A proline set within a strand marks this site on an actinomycete zinc finger CGNR domain-containing protein. Around it, strands, loops and helices form a largely nonpolar surface with charged residues at its margins.

Target sequence: MDFASYADLAIELVNSSAPAEDSLRDLDSLQRLLKIRPHLSGRVTHRDLDAMRQLRESLRAIFAAAARGDEEEAVERLNTLLIQHPIQPQLSGHDGQRWHLHLTEGGSVPDRYAAGAAMGLAVKISDHGLDRLGTCRAAGCDNVFFDTTADRSRRYCSEHCAARSDDPRPAHAPPGPDGESPR

Starting minibinder, 67 residues: SADEADEAEQLALLRQLAYYWPRIERAKRQGLADSPESMADQMEYARLWVKFFVIQSRLERRRAAQQ

Predicted complex (target, then binder):
Amino acid sequence: MDFASYADLAIELVNSSAPAEDSLRDLDSLQRLLKIRPHLSGRVTHRDLDAMRQLRESLRAIFAAAARGDEEEAVERLNTLLIQHPIQPQLSGHDGQRWHLHLTEGGSVPDRYAAGAAMGLAVKISDHGLDRLGTCRAAGCDNVFFDTTADRSRRYCSEHCAARSDDPRPAHAPPGPDGESPR
Amino acid sequence: SADEADEAEQLALLRQLAYYWPRIERAKRQGLADSPESMADQMEYARLWVKFFVIQSRLERRRAAQQ
């Protein structure tokens, strides 16, 4: 189990309100979000949906604090999640196989999601630095990202947001003296 | 080997985690989860798990590179 890849749980959840459809709109949408991570799936209730919405905003706040350089706030918020959602991994292995960690089956779906997401972020931050957490600079976008560029120069959550922010607009052609014969 | 050193460090961390977990659970049963002592234990428990999984990530990267 590579908890560094579990940082993607945080990003996926925060970015689940992307413009097309909110993945936390209803229980069916939540189950579709969880489907790509079967070890986190399970029966969910409306209470769980509300908890996932709260978690999304808690995670967003970590990225926002980091992006504005408030390291103390970002760390405090992440530590709060780590304390509220302690992981309890179990080692398993038989017949000479290497020991593998897995999360216990205890806790609600939001609790297991939060534990994985918070630990994944903590591992990424410990390895790469808090300044890798960013917020999208595109107008009207609340998405977040983890910056993997060598020079820490990423500004947008996606190529779409980069393009619509830097894309030259089709010029609105001014009415001109183009009465020349067209061909 | 680097893998053996990392695995040995992870075992040492598991022993420390095994010390903290029962203390945290006992404090919760006693209604003392918010006490300064239990909060310090919970923070140290979280810190030790972060260190464990930083090592785990390094191990998995190194093993993938050897395949």
């Amino acid at each position: 189990m590579d908890f560094a890849s579990y940082a993607d749980l945080a990003i996926e959840l925060v970015n689940s309100s992307a413009p097309a459809e909110d993945s936390l709109r209803d229980l069916d949408s939540l189950q579709r979000l969880l489907k790509i991570r079967p070890h986190l799936s399970g029966r969910v209730t409306h209470r769980d949906l509300d908890a996932m919405r709260q978690l999304r905003e808690s995670l967003r706040a970590i990225f926002a604090a980091a992006a504005r350089g408030d390291e103390e706030e970002a760390v405090e918020r992440l530590n709060t999640l780590l304390i509220q959602h302690p992981i309890q991994p179990q080692l398993s292995g038989h017949d000479g196989q290497r020991w593998h960690l897995h999360l216990t089956e205890g806790g609600s779906v939001p609790d297991r999601y939060a534990a994985g997401a918070a630990m994944g972020l903590a591992v990424k931050i410990s390895d790469h630095g808090l300044d890798r957490l960013g917020t999208c600079r595109a107008a009207g976008c609340d998405n977040v990202f983890f910056d993997t560029t060598a020079d820490r120069s990423r500004r947008y959550c996606s190529e779409h947001c980069a393009a619509r922010s830097d894309d030259p607009r089709p010029a609105h052609a001014p009415p001109g003296p183009d009465g020349e014969s067209p061909r | 080997s680097a893998d053996e050193a990392d695995e040995a460090e992870q075992l040492a961390l598991l022993r420390q985690l095994a010390y903290y977990w029962p203390r945290i659970e006992r404090a919760k049963r006693q209604g003392l989860a918010d006490s300064p002592e239990s909060m310090a234990d919970q923070m140290e428990y979280a810190r030790l798990w972060v260190k464990f999984f930083v090592i785990q990530s390094r191990l998995e990267r190194r093993r993938a590179a050897q395949q």

The structures and binding outcomes described here are predictions, with no experimental measurements behind them.

The starting binder relies mainly on helix 2, whose Phe53 lies against target Phe3, Ile87, Pro89, Leu101 and Met119. Each variant is made from the template, the best design up to that point.

## Variant 1: two aromatic positions

Bottom line on p.Trp21His with p.Phe52Thr: poorer predicted binding. In the template, Trp21 of helix 1 rests on target Gln88, and Phe52 of helix 2 on target Leu101. Smaller, more polar replacements may cover these residues less well, but the variant has no reliable modelled position to confirm this.

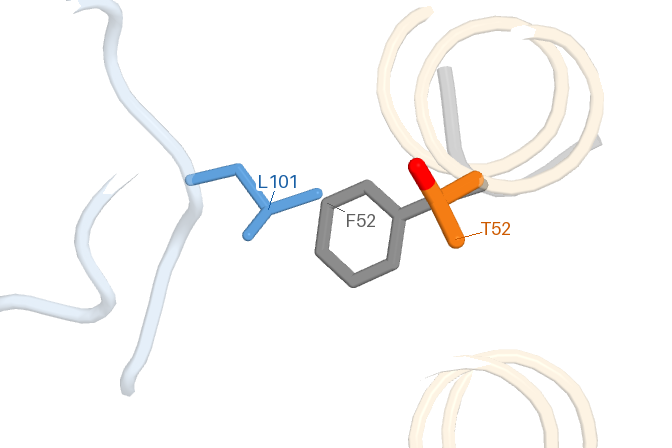
Mutation p.Phe52Thr beside target Leu101, with the old side chain gray, the new one orange and target residues blue. Dashes in these pictures mark polar contacts in a single prediction; the description keeps to bonds found in a majority of the models.

## Variant 2: positions 21, 50 and 57

If the binder takes on p.Trp21Leu, p.Val50Thr and p.Ser57Met, its engagement is predicted to be impaired. Binder Val50 lies against target Met119 and Ala122, where threonine might bury an unpaired hydroxyl. The indole at binder position 21 also goes, and lightly engaged Ser57 grows. The resulting arrangement is uncertain.

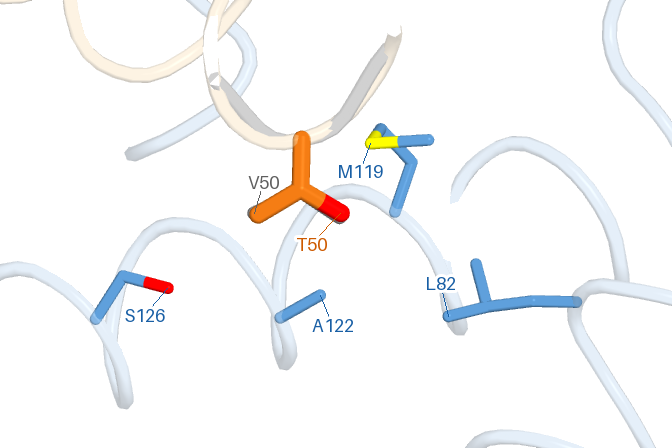
Mutation p.Val50Thr, overlaid on the template's pose, with target Leu82, Met119, Ala122 and Ser126.

## Variant 3: along helix 2

Here p.Met43Trp, p.Val50Leu and p.Glu60Tyr lower predicted binding. Template Met43 meets target Asn79 and Ile83, while template Glu60 hydrogen-bonds to the backbone of target Met1 and Asp2. Added bulk or lost bonds may outweigh removing a negative charge near that aspartate, though no dependable complex emerges.

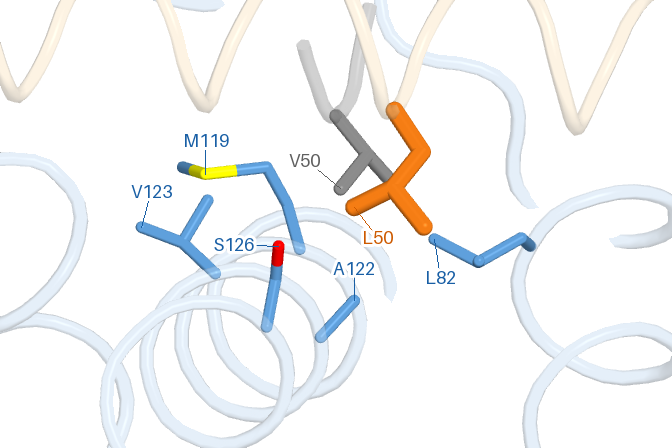
Mutation p.Val50Leu among target Leu82, Met119, Ala122 and Val123.

## Variant 4: three polar positions

Introducing p.Lys28Met, p.Gln42Leu and p.Ser57His weakens computed binding. In the template, Lys28 of helix 1 has no lasting partner, Gln42 leans on target Ile83, and Ser57 grazes target Asp2, Ala4, Val123 and Asp127. Histidine may crowd that last space, but the variant's placement is unresolved.

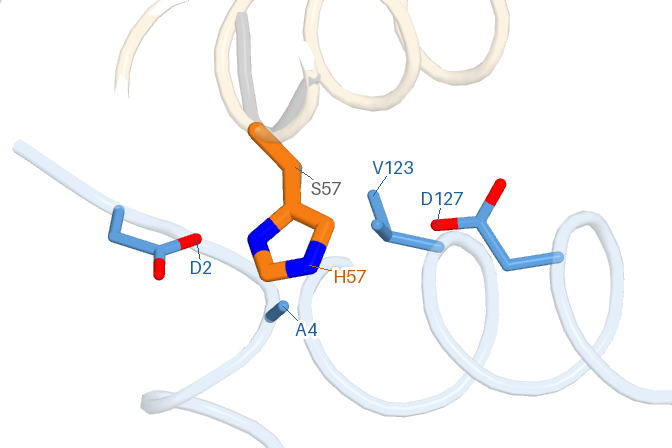
Mutation p.Ser57His, superimposed on the template's pose, with target Asp2, Ala4, Val123 and Asp127.

## Variant 5: a ring and a charge

For p.Trp49Tyr with p.Arg63Asp, the predicted verdict is detrimental. On binder helix 2, Trp49 covers target Ile87 and Pro89, and Arg63 lies beside target Arg98. Reversing the charge ought to relieve repulsion, so the old contacts offer no clear explanation, and new ones cannot be assigned reliably.

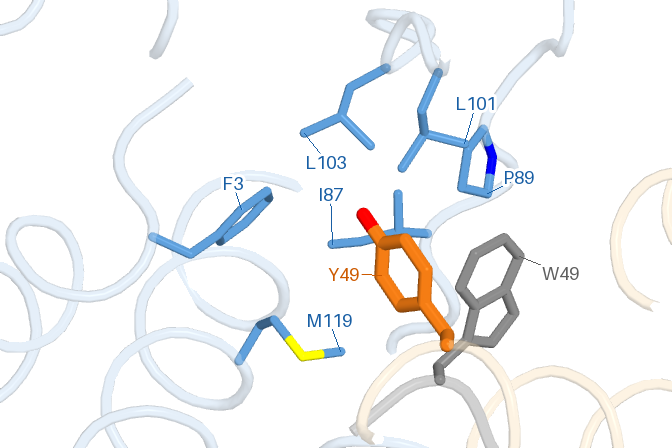
Mutation p.Trp49Tyr with target Ile87, Pro89, Leu101 and Met119.

## Variant 6: two tyrosines

The bottom line on p.Ala46Tyr and p.Ser57Tyr is poorer modelled binding. Both replace small helix 2 residues that only brush the target, binder Ala46 doing so at target Leu82. Such light contact need not imply room for a ring, although crowding remains a guess without a trustworthy pose. The starting design is still the template.

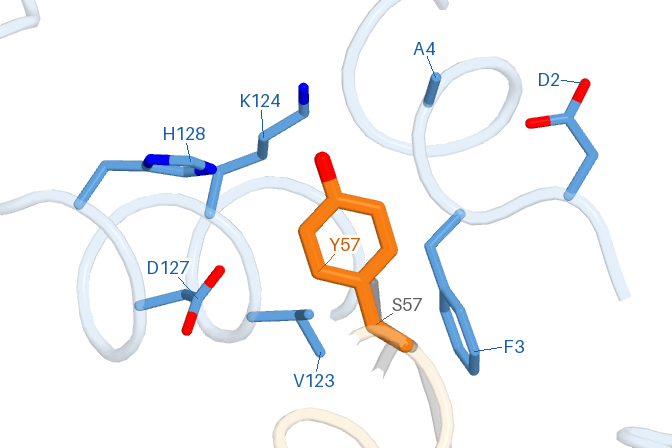
Mutation p.Ser57Tyr near target Asp2, Ala4, Val123 and Asp127.

## Variant 7: positions 10 and 49

With p.Gln10Met and p.Trp49Ser, the binder's engagement is expected to be greatly enhanced. Binder Ser49 only skims target Ile87 and Met119, and binder Phe52 leaves target Leu101. Helix 1, however, gains a foothold: Met10, Leu11 and Leu14 meet target Trp99, and Leu14 also reaches target Pro89.

Removing the bulky indole may let helix 1 settle, while methionine offers nonpolar surface where glutamine makes no steady contact. The two effects are not separated. This variant becomes the template.

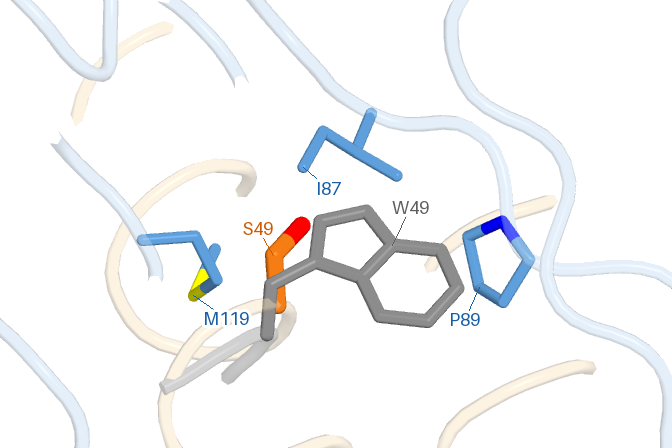
Mutation p.Trp49Ser facing target Ile87, Pro89 and Met119.

## Variant 8: positions 10, 43 and 49

Here p.Met10Gln, p.Met43Arg and p.Ser49Trp sharply lower predicted binding. The restored tryptophan covers target Ile87, Pro89 and Leu101, yet binder positions 10 and 11 release target Trp99, and binder Leu14 and Leu17 release Pro89. This suggests that the indole competes with helix 1. Binder Arg43 also scarcely reaches target Ile83.

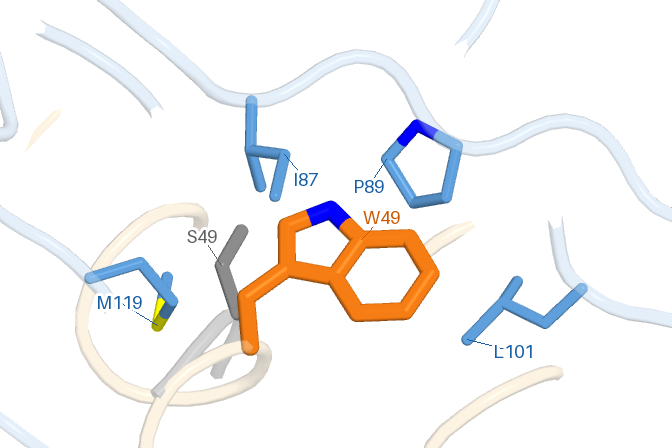
Mutation p.Ser49Trp against target Ile87, Pro89, Leu101 and Met119.

## Variant 9: two charges and an alanine

Placing p.Met43Arg, p.Ser49Ala and p.Ser57Asp in the binder greatly weakens computed binding. Template Ser57 now hydrogen-bonds to target Asp2, and an aspartate there could be repelled by target Asp2 and Asp127. With no credible pose, this cannot be distinguished from losing the methionine's packing or the hydroxyl at position 49.

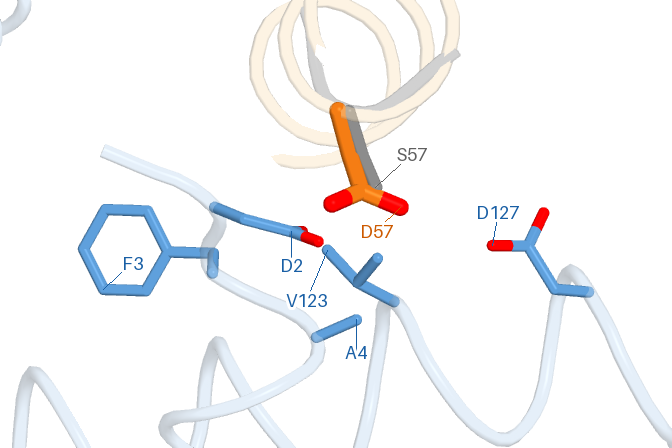
Mutation p.Ser57Asp, laid over the template's pose, with target Asp2, Ala4, Val123 and Asp127.

## Variant 10: positions 7, 14 and 53

The computed verdict on p.Glu7Asp, p.Leu14Met and p.Phe53Met is detrimental. Binder Met53 keeps target Phe3, Leu101 and Met119 but loses Ile87 and Pro89, plausibly because a thin chain cannot span what a ring does. Binder Met14 extends to target His100 and Leu101, while binder Met10 and Leu11 leave target Trp99. Position 7 stays unengaged.

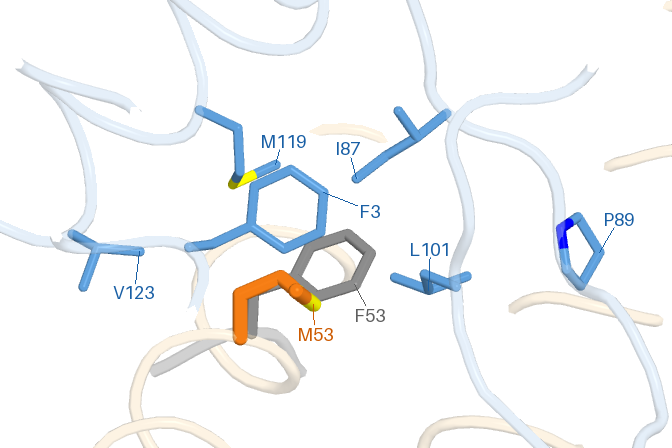
Mutation p.Phe53Met among target Phe3, Ile87, Pro89, Leu101 and Met119.

## Variant 11: positions 9 and 43

Bottom line on p.Glu9Arg with p.Met43Gln: predicted binding is essentially unaffected. Position 9 in helix 1 holds no steady contact with either charge. Binder Gln43 loses target Asn79 but retains Ile83. New contacts from binder Ala46 to target Leu82, and from binder Gln56 to the target Met1 backbone, may compensate. The template is retained.

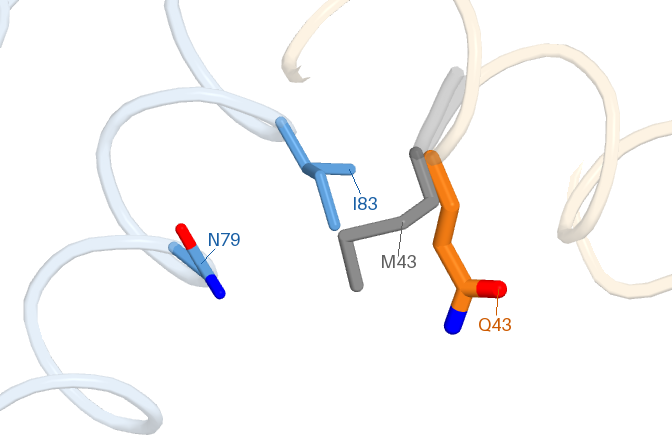
Mutation p.Met43Gln beside target Asn79 and Ile83.

## Variant 12: positions 45 and 52

If the binder takes on p.Tyr45Asn and p.Phe52Tyr, its engagement is predicted to be severely impaired. Template Tyr45 rests on target Pro86 and hydrogen-bonds to the backbone of target Ile87; the shorter asparagine hardly reaches either. Binder Tyr52 trades target Pro89 and Trp99 for packing and a backbone hydrogen bond at Leu101. That bond apparently cannot offset the losses, which extend to helix 1.

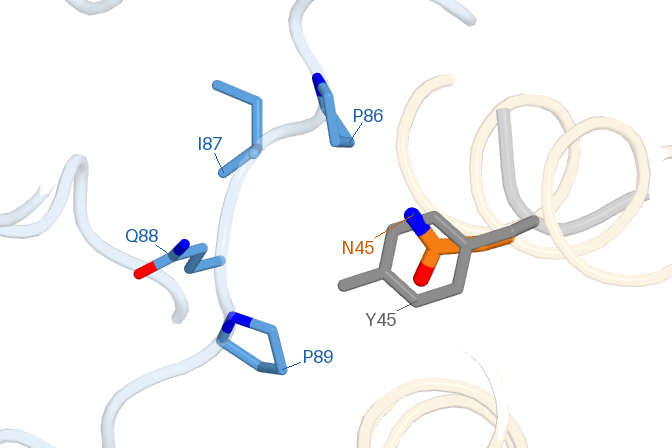
Mutation p.Tyr45Asn alongside target Pro86, Ile87, Gln88 and Pro89.

## Variant 13: one helical turn apart

Here p.Tyr45Arg and p.Ser49Asn keep predicted binding about steady. Binder Arg45 still lies on target Pro86, and binder Asn49 now supplies the hydrogen bond to the target Ile87 backbone, so the pair may divide the tyrosine's work. Helix 1 shifts some contact from target Trp99 to Leu91. Neither mutation is carried forward.

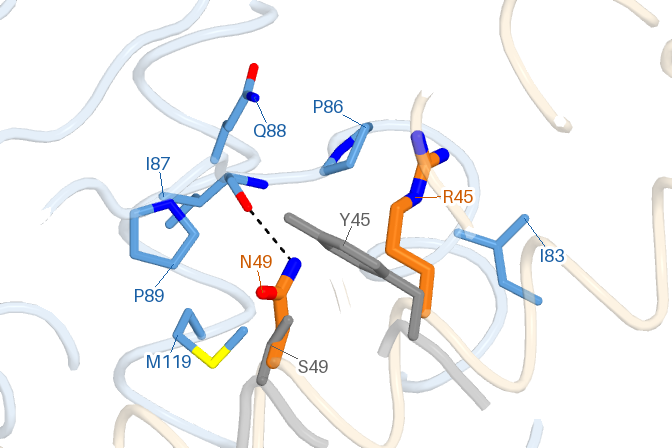
Mutations p.Tyr45Arg and p.Ser49Asn with target Pro86, Ile87, Pro89 and Met119.

## Variant 14: positions 11, 46 and 61

Introducing p.Leu11Lys, p.Ala46Ser and p.Arg61Gln weakens modelled binding. Binder Lys11 loses the leucine's contact with target Trp99, and its helix 1 neighbors let go as well. Neutral binder Gln61 cannot keep the salt bridge to target Asp127. Either loss could matter, whereas binder Ser46, like alanine, merely grazes target Leu82 and Ile83.

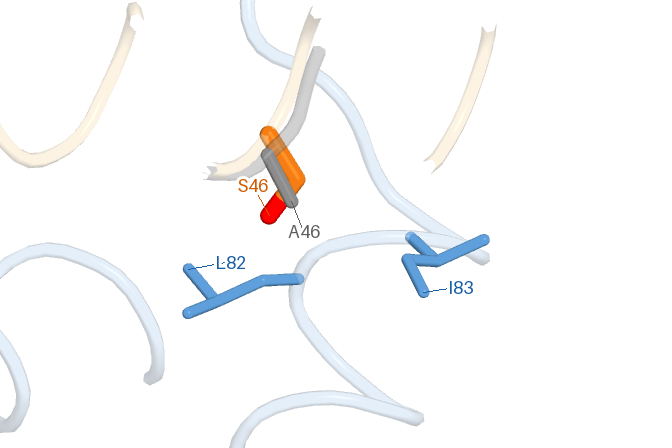
Mutation p.Ala46Ser next to target Leu82 and Ile83.

## Variant 15: two rings and an acid

For p.Met43Tyr, p.Ser49Trp and p.Gln56Glu, the predicted verdict is strongly detrimental. Binder Tyr43 keeps the methionine's partners, and Glu56 remains marginal. Binder Trp49 again occupies target Pro89 as binder Leu14 and Leu17 leave it, this time with Met10 present. The recurrence supports competition with helix 1, which a new salt bridge from binder Glu7 to target Arg98 does not appear to repay.

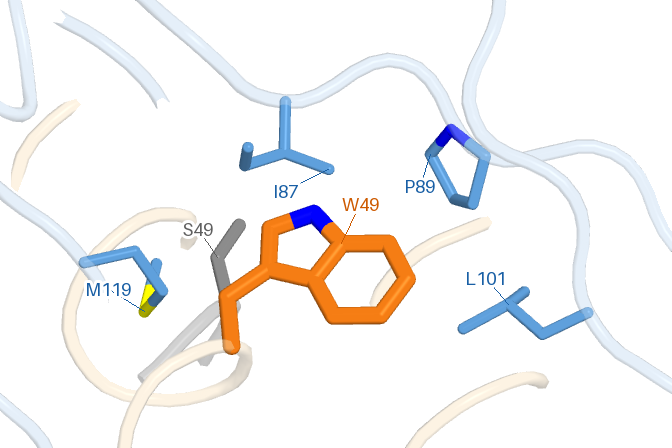
Mutation p.Ser49Trp with target Ile87, Pro89, Leu101 and Met119.

## Variant 16: adjacent phenylalanines

The bottom line on p.Phe52Ile and p.Phe53Ile is much poorer predicted binding. Template Phe52 touches target Pro89 and Trp99, while its neighbor spans the nonpolar patch around target Phe3 and Met119. Isoleucine is also hydrophobic, so ring shape and reach probably matter, though the complex is too uncertain to show how.

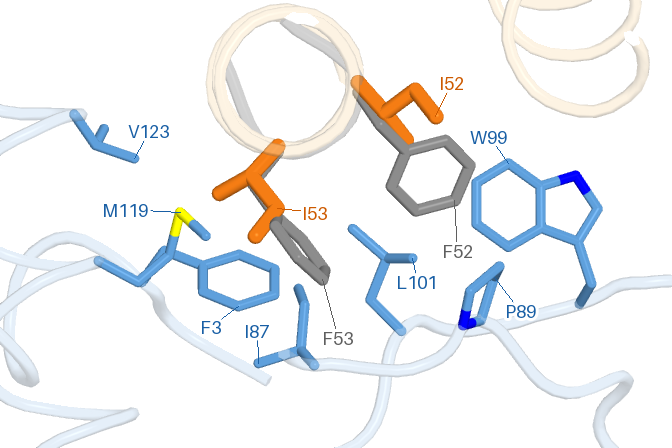
Mutations p.Phe53Ile and p.Phe52Ile amid target Phe3, Pro89, Trp99, Leu101 and Met119.

## Variant 17: positions 7, 14 and 52

With p.Glu7Phe, p.Leu14Lys and p.Phe52Trp, engagement is expected to be impaired. Binder Phe7 finds new contacts at target Gln97 and Arg98. Binder Lys14 and Trp52 both keep target Trp99 but lose Pro89, suggesting that contact with the loop is a poor exchange for covering the proline. Lysine's charge may also suit this nonpolar surface badly.

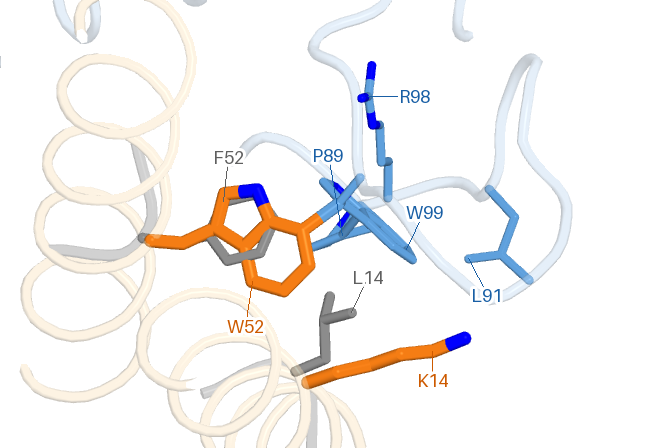
Mutations p.Phe52Trp and p.Leu14Lys near target Pro89, Leu91, Arg98 and Trp99.

## Variant 18: positions 18, 55 and 56

Here p.Ala18Asp, p.Ile55Val and p.Gln56Tyr raise predicted binding. Where glutamine only brushes the surface, Tyr56 of helix 2 lies against target Phe3 and Leu101. Binder Phe52 also regains Leu101, binder Leu14 moves from target Trp99 to Leu91, and binder Glu7 meets Trp99, although binder Ser57 loses its hydrogen bond.

An enlarged aromatic cluster is the likeliest explanation, since positions 18 and 55 make no steady target contact, but their indirect effects cannot be excluded. All three mutations are kept.

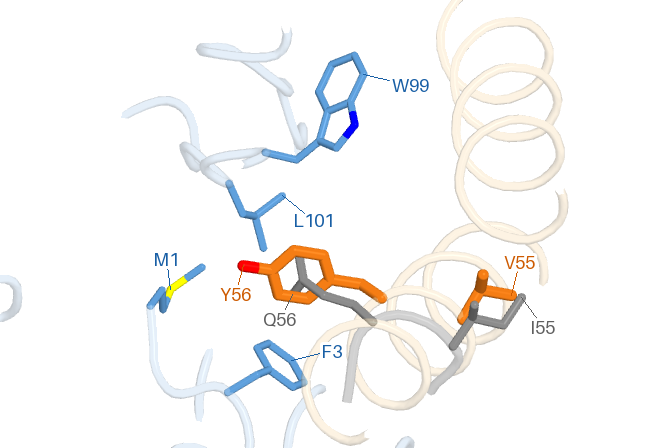
Mutations p.Gln56Tyr and p.Ile55Val with target Met1, Phe3, Trp99 and Leu101.

## What the predictions favor

Variant 18 is the best design overall, carrying p.Gln10Met, p.Ala18Asp, p.Trp49Ser, p.Ile55Val and p.Gln56Tyr. Its interface is confidently modelled, and its predicted binding is far better than that of the start.

Final sequence: SADEADEAEMLALLRQLDYYWPRIERAKRQGLADSPESMADQMEYARLSVKFFVVYSRLERRRAAQQ

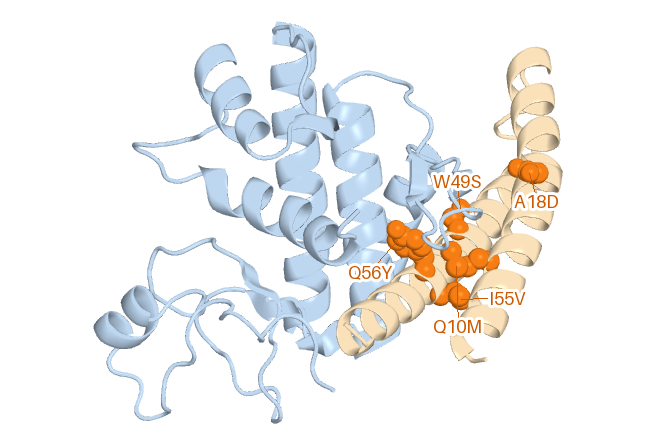
The final complex, with the target pale blue, the binder pale orange and side chains that differ from the start as orange spheres.

The predictions favor a binder that lays both helices on the target's nonpolar strands. On helix 2, aromatic Phe52, Phe53 and Tyr56 together cover target Phe3, Pro89, Leu101 and Met119. On helix 1, nonpolar Met10, Leu14 and Leu17 cover target Pro89 and Leu91. Binder position 49 appears best small and polar, as serine or, alongside Arg45, asparagine.

Around this core, the models favor a residue at binder position 45 long enough to rest on target Pro86, a hydrogen bond to the target Ile87 backbone, compact binder Val50 against target Met119 and Ala122, and binder Arg61 paired with target Asp127. They disfavor a large ring at binder position 49, nonaromatic residues at 52 and 53, lysine at 11 or 14, and bulk or negative charge at 57, although each of these cautions rests on mutations tested in combination.